# Substitutions in a minibinder against the bacterial FdxN element excision controlling factor protein

Target sequence: MDTSATYRNIIKQILLKYAQLRPSHGEIRLDVVFDEIRDRYALMQVGWDQGRRIRGNLIYITMQNEKIYIEYDGIEQGITKELILAGIPEQQIILAFLPEPLPALT

Starting binder sequence: EKRLIIWPSLIIKRKGRSQEISIGRVIRYFKEKYPNASVDELAKLLLEMIPDDDITEKNFRSIVEVFVNGDFDSFYFYVFKEYEKRQ

Modelled complex:
């Protein structure tokens, strides 16, 4: 089993799991959108919350050169730990929604 | 029944460009990396890392304050209602 195929399966299974859950607010369904040719994996939210239309991205993950780019992550706990537990090395996971590097605070 | 907890999104606008961020996820990430950071330090970090043409350090401080001191629902609805018109 090649590494990319393994990572691809991990990402799909995690997103499919989330698609079965009910969001915390609103009347929203979760849809998965997978493009395995270009390695684009999305979880979308569609519905209504307090009279406002909700149609947007909840998780967006891309893969290139065996690196996993988290482009958007709206899950309370984040998706990174779950990816690591499923077997993706932490160094392969890039939080693309943040500029790098992080500044020092103390 | 457990529900999927979802952070509210915030549109960041800078120099004619926009990006959507999960502000709660970003704050949580910063708290994990800097567990001893104060509300002021987190607000400065947000301003530095994701600057916006209109959102000030004071605004980021208020967002962080609600994150730290409120429950999830309070934070969700604060961001949802206060920044809704950016959508």
């Amino acid at each position: 089993m090649d590494t990319s195929a393994t990572y691809r399966n991990i990402i799909k299974q995690i997103l499919l799991k989330y698609a079965q859950l009910r969001p915390s607010h609103g009347e929203i369904r979760l849809d998965v959108v997978f493009d395995e040719i270009r390695d684009r994996y999305a979880l979308m939210q569609v519905g209504w919350d307090q009279g406002r239309r909700i149609r947007g991205n909840l998780i967006y993950i891309t893969m290139q050169n065996e690196k996993i780019y988290i482009e958007y992550d709206g899950i309370e706990q984040g998706i990174t730990k779950e990816l690591i537990l499923a077997g993706i090395p932490e160094q392969q996971i890039i939080l693309a929604f943040l500029p790098e590097p992080l500044p020092a605070l103390t | 029944e457990k529900r999927l907890i979802i952070w509210p999104s915030l549109i960041i606008k800078r120099k004619g460009r926009s990006q959507e961020i999960s502000i709660g996820r970003v704050i949580r990430y910063f708290k994990e990396k800097y567990p001893n950071a104060s509300v002021d330090e987190l607000a400065k970090l947000l301003l530095e890392m994701i600057p916006d043409d209109d959102i000030t350090e004071k605004n980021f401080r208020s967002i962080v304050e609600v994150f730290v001191n409120g429950d999830f629902d309070s934070f969700y609805f604060y961001v949802f209602k206060e920044y809704e018109k950016r959508q």

All structures and binding effects reported here were computed, not measured, and remain predictions however plausible they seem.

## I6->V

Binder loop residue I6, which lay against target P23 and L58 and hydrogen-bonded through its backbone to target S24, was shortened to valine. Computed binding was essentially unchanged, and the starting design remained the current lead. Valine kept the same contacts, so the extra carbon of isoleucine appeared dispensable.

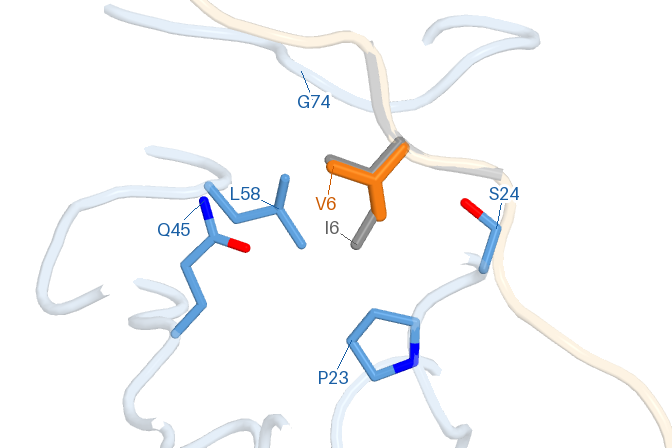
I6->V, with the old side chain in gray, the new one in orange and target residues, including P23, S24 and L58, in blue. Each close-up shows one of several predicted models, with close polar atoms joined by dashes; the description keeps to bonds found in a majority of the models.

## R28->K

In binder helix 1, lysine replaced R28, which formed a salt bridge with target E76, hydrogen-bonded to its backbone and touched Q77. The candidate ranked far better and became the current lead. K28 retained the E76 interactions but left Q77, and binder R3 stopped packing against target S24. Lysine may have fitted more easily, though the contacts did not explain so large a gain.

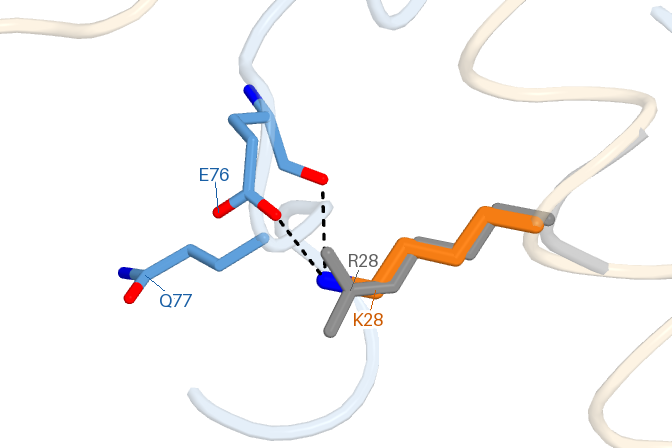
R28->K beside target E76 and Q77.

## F80->D

F80, in binder helix 4, rested on target D49, Q50 and R52, with a hydrogen bond from its backbone to R52. With aspartate there, the modelled interaction became much weaker, and the substitution was dropped. D80 only grazed target R22, while binder F77 and E84 lost their packing on target Q50 and R52, respectively. Trading a broad ring for a negative charge near target D49 probably dislodged this helix.

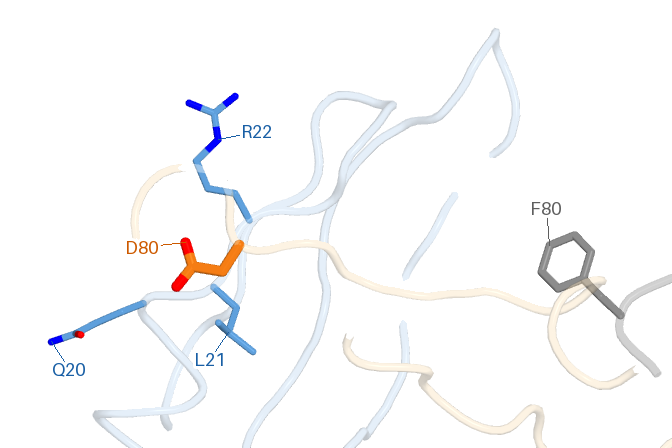
F80->D, with the old binder laid onto the new pose, near target Q20, L21 and R22.

## E20->F, K28->H and D73->H

Three binder residues changed together: E20 in strand 2, which touched target Y72; K28, which paired with target E76; and D73 in helix 4, which hydrogen-bonded to target H25. Computed binding fell sharply, leaving the current lead in place. The binder could not be placed reliably on the target. Lost polar interactions may have contributed, but no single substitution could be blamed.

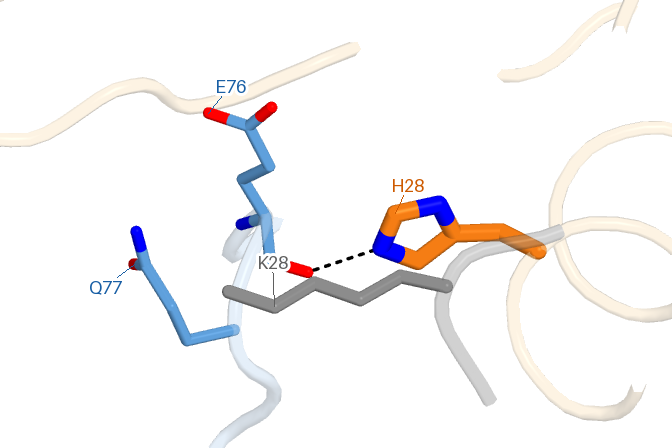
K28->H, one of the three substitutions, with target E76 and Q77.

## I50->Y

Tyrosine replaced I50, a binder loop residue without a consistent target contact. The substitution was predicted to be beneficial and was carried forward. Y50 hydrogen-bonded to the backbone of target F97 and leaned on P99. Its longer, hydroxyl-tipped side chain apparently reached a surface that isoleucine could not use.

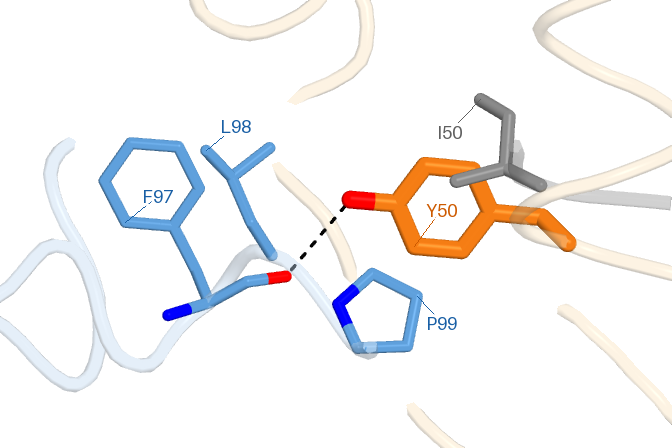
I50->Y alongside target F97, L98 and P99.

## E84->I

E84, in binder helix 4, lay against target R52 and formed a salt bridge with it. The isoleucine candidate ranked worse and was set aside. I84 still touched R52 but could not pair with its charge, suggesting that an acidic side chain suited this spot better than a purely hydrophobic one.

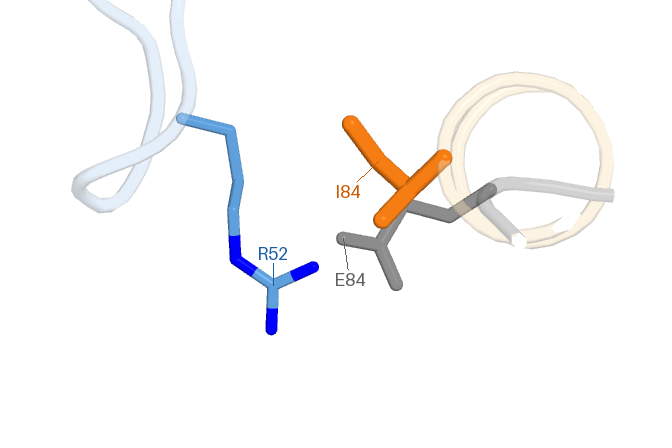
E84->I next to target R52.

## F80->Y

This substitution added a hydroxyl to binder F80, whose ring contacted target D49 and R52. It was predicted to be neutral, so phenylalanine stayed. Y80 remained against R52 and hydrogen-bonded to the backbone of D49. Set beside the aspartate result, this suggested that the aromatic ring mattered and the hydroxyl added little.

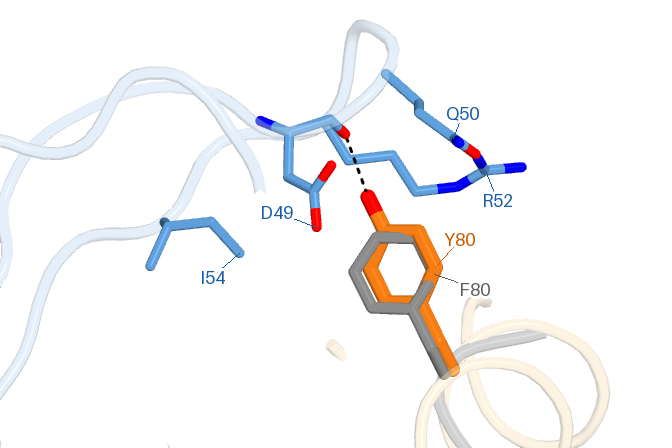
F80->Y among target D49, Q50, R52 and I54.

## I5->K

Binder loop residue I5, which packed against target E76 and shared a backbone hydrogen bond with it, became lysine. Computed binding went up substantially, making this candidate the current lead.

K5 preserved those contacts. Elsewhere, binder R25 gained a hydrogen bond to target T80, binder F72 reached target E76, and binder K28 touched target Q77 while losing its salt bridge to E76. A positive charge beside the acidic E76 plausibly helped, although K5 itself formed no salt bridge.

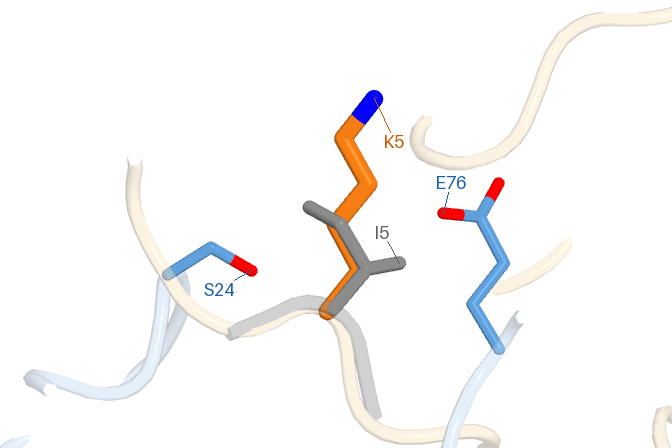
I5->K with target S24 and E76.

## Y76->S

Serine took the place of Y76 in binder helix 4, where the tyrosine lay against target H25 and hydrogen-bonded to D49. The modelled interaction weakened, and Y76 was retained. S76 made no lasting target contact, probably because it was too short to span the gap. The bond between binder R25 and target T80 also disappeared.

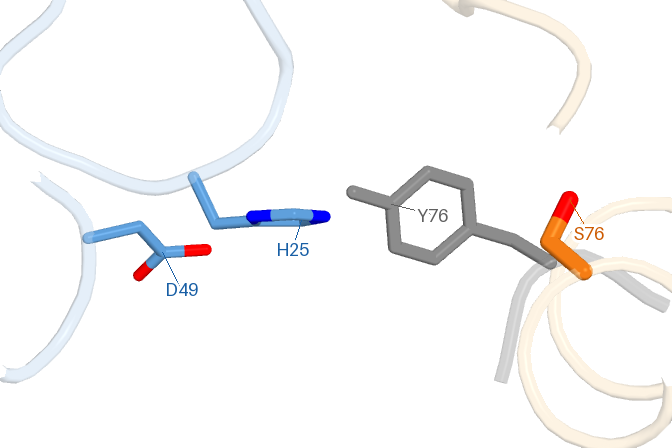
Y76->S near target H25 and D49.

## L4->P

Binder loop residue L4 nestled among target Y18, L21 and I75, while its backbone hydrogen-bonded to target R22 and S24. Proline here was predicted to be strongly deleterious and was not kept. P4 touched target Y18, L21, R22 and P23, but lost I75, the backbone bond to R22 and part of the bonding to S24. Proline lacks an amide hydrogen and leucine's reach, which likely compromised both backbone pairing and hydrophobic fit.

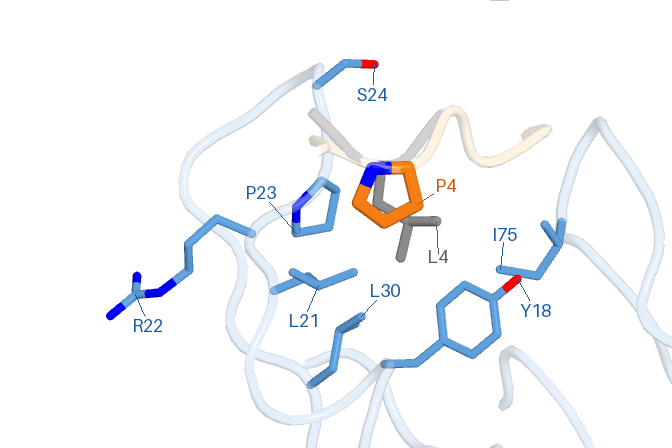
L4->P amid target Y18, L21, R22, P23, S24 and I75.

## R25->K

R25, in binder helix 1, contacted target D73, G78 and F97, with a salt bridge to D73 and a hydrogen bond to T80. Changing it to lysine lowered computed binding, so arginine stayed. K25 kept the salt bridge and the F97 contact but lost G78 and T80. Charge alone seemed insufficient, with arginine's broad guanidinium group engaging more of the site.

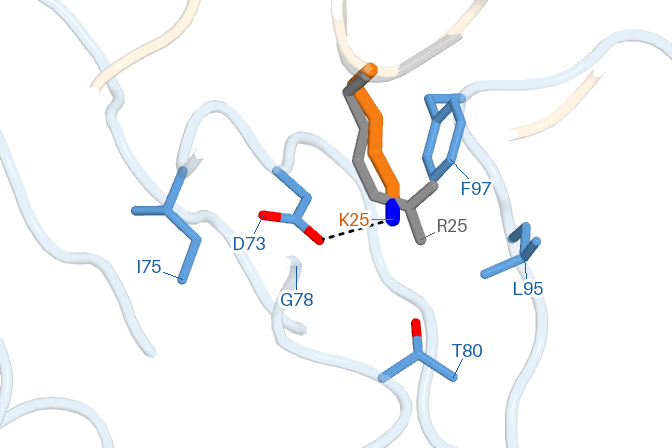
R25->K with target D73, G78, T80 and F97.

## L4->I, W7->H and L45->W

This candidate altered binder L4, seated against target Y18, L21 and I75; binder loop residue W7, which lay on target G74 and E76 and bonded to the backbone from G74 to E76; and L45 in binder helix 2, which touched target P103. It ranked far worse, and none of the substitutions was kept.

I4 added target P23 but lost some hydrogen bonding to S24. H7 gave up the packing on G74 and the bond to I75, while W45 gained target L105. Disturbance of the binder's N-terminal loop was a plausible cause, though the effects could not be separated.

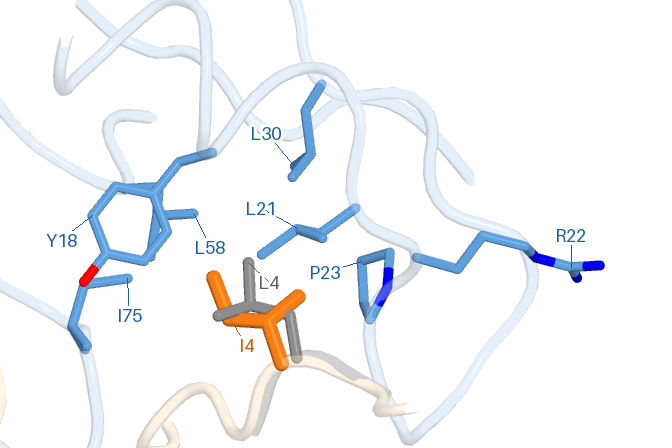
L4->I, one of the three substitutions, with target Y18, L21, P23 and I75.

## E41->M

In binder helix 2, E41 touched target L105 and was exchanged for methionine. The modelled interaction was about as strong as before, and the current lead stood. M41 made the same contact, while binder R25 lost its bond to target T80. A more hydrophobic side chain apparently offered no net advantage.

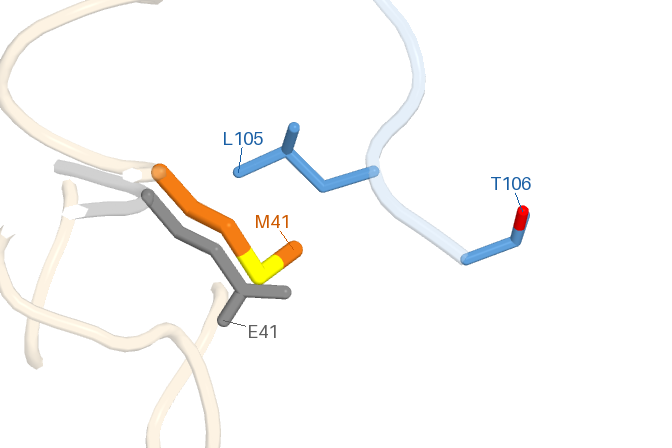
E41->M beside target L105 and T106.

## Y29->V

Valine replaced Y29, which sat in binder helix 1 against target L95 and L98. The ranking hardly moved, and tyrosine was retained. V29 contacted target L95 and F97, and binder K33 and Y34 picked up target L102 and P103, respectively. These gains may have offset the smaller side chain and binder R25's loss of target T80 and F97.

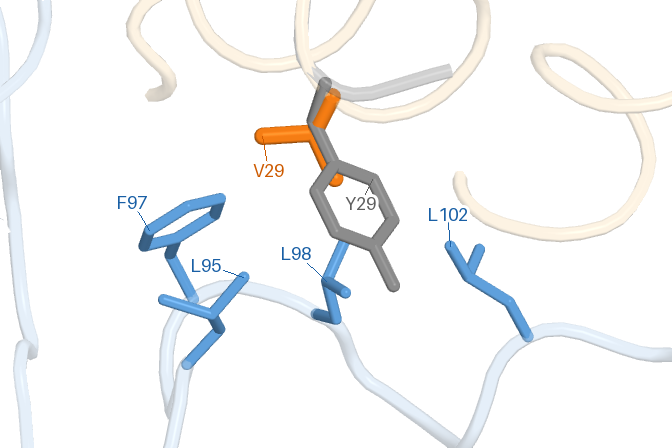
Y29->V among target L95, F97, L98 and L102.

## L4->W

Binder L4, in its hydrophobic site between target Y18, L21 and I75, was enlarged to tryptophan. Computed binding went down steeply, so leucine remained. W4 kept those neighbors and the backbone pairing with target R22 and S24, but a further hydrogen bond to S24 vanished, as did the one from binder F80 to target R52. These modest changes did not fully explain the drop; the bulky indole may have strained a site better sized for leucine.

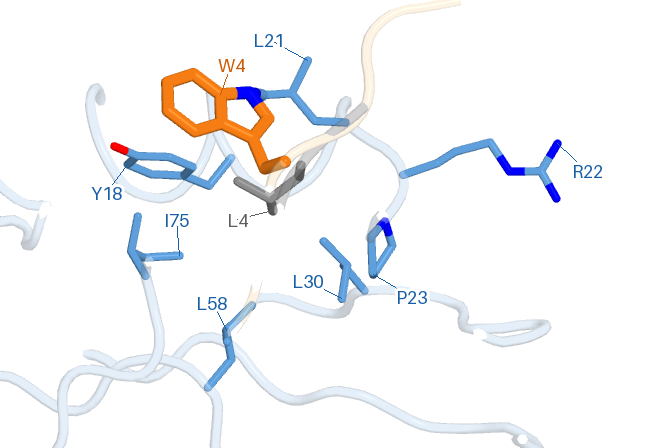
L4->W surrounded by target Y18, L21, L30, L58 and I75.

## F30->L, E41->Q and F77->D

The substitutions spanned three binder helices: F30 in helix 1 had contacted target L98, E41 in helix 2 target L105, and F77 in helix 4 target H25. Together they strengthened the modelled interaction, and all three entered the current lead.

The new side chains only brushed the target, L30 at L102, Q41 at L105 and T106, and D77 at H25. However, binder K33 and A37 now met target L102 and L105, respectively, and binder K44 hydrogen-bonded to target T106. The target's C-terminal tail may have settled more closely against the binder, but no individual substitution could be credited.

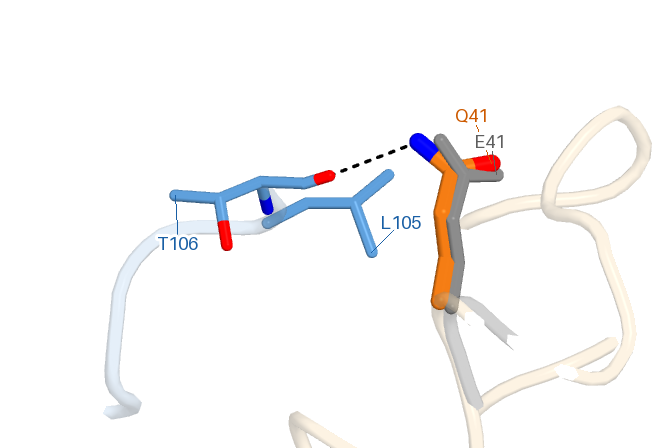
E41->Q, one of the three substitutions, near target L105 and T106.

## E84->D

Binder E84, which in the current lead touched target R52 without a salt bridge, was shortened to aspartate. The change was predicted to be neutral and was not adopted. D84 kept the contact and formed a salt bridge with R52. Either acid seemed adequate here, consistent with the penalty for uncharged isoleucine.

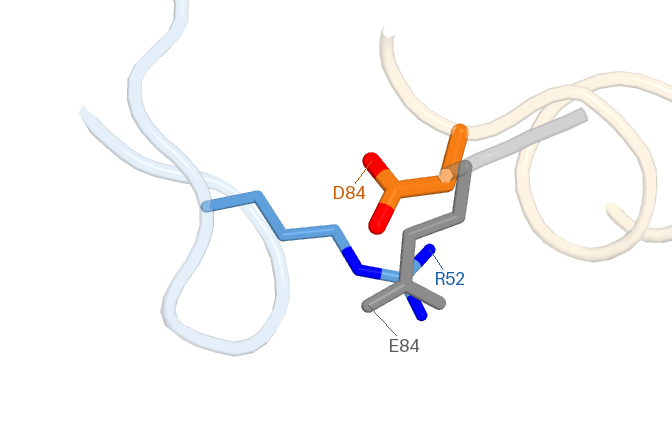
E84->D beside target R52.

## The resulting design and what the predictions favored

The best-ranked design carried I5->K, R28->K, F30->L, E41->Q, I50->Y and F77->D. It ranked far better than the start, and its interface was predicted with confidence.

Final binder sequence: EKRLKIWPSLIIKRKGRSQEISIGRVIKYLKEKYPNASVDQLAKLLLEMYPDDDITEKNFRSIVEVFVNGDFDSFYDYVFKEYEKRQ

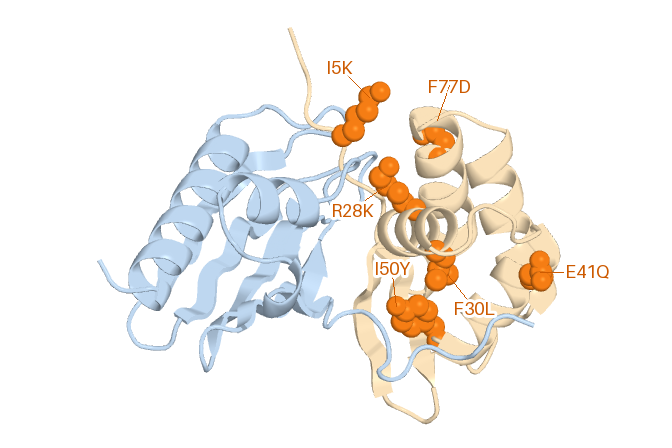
The whole final complex, with the target in pale blue, the binder in pale orange and side chains that differ from the start as orange spheres.

The predictions favored a binder whose N-terminal loop paired with the target backbone at R22, S24, G74 and E76. Within that loop, leucine suited position 4, facing target Y18, L21 and I75, and W7 lay along target G74 to E76, although its contribution was never isolated. Around target E76 and Q77, lysine was preferred at binder positions 5 and 28, whereas position 25 did better with arginine against target D73 and T80.

Farther out, the models favored tyrosine at binder position 50 to reach the backbone of target F97, and at 76 to span target H25 and D49. Target R52 was best met by an aromatic ring at binder position 80 and an acid at 84. Binder positions 6, 29 and 41 tolerated the alternatives tried, while L30, Q41 and D77 were supported only as a group.

The predictions argued against proline or tryptophan at binder position 4, lysine at 25, serine at 76, aspartate at 80 and isoleucine at 84, and against both combinations that introduced histidines.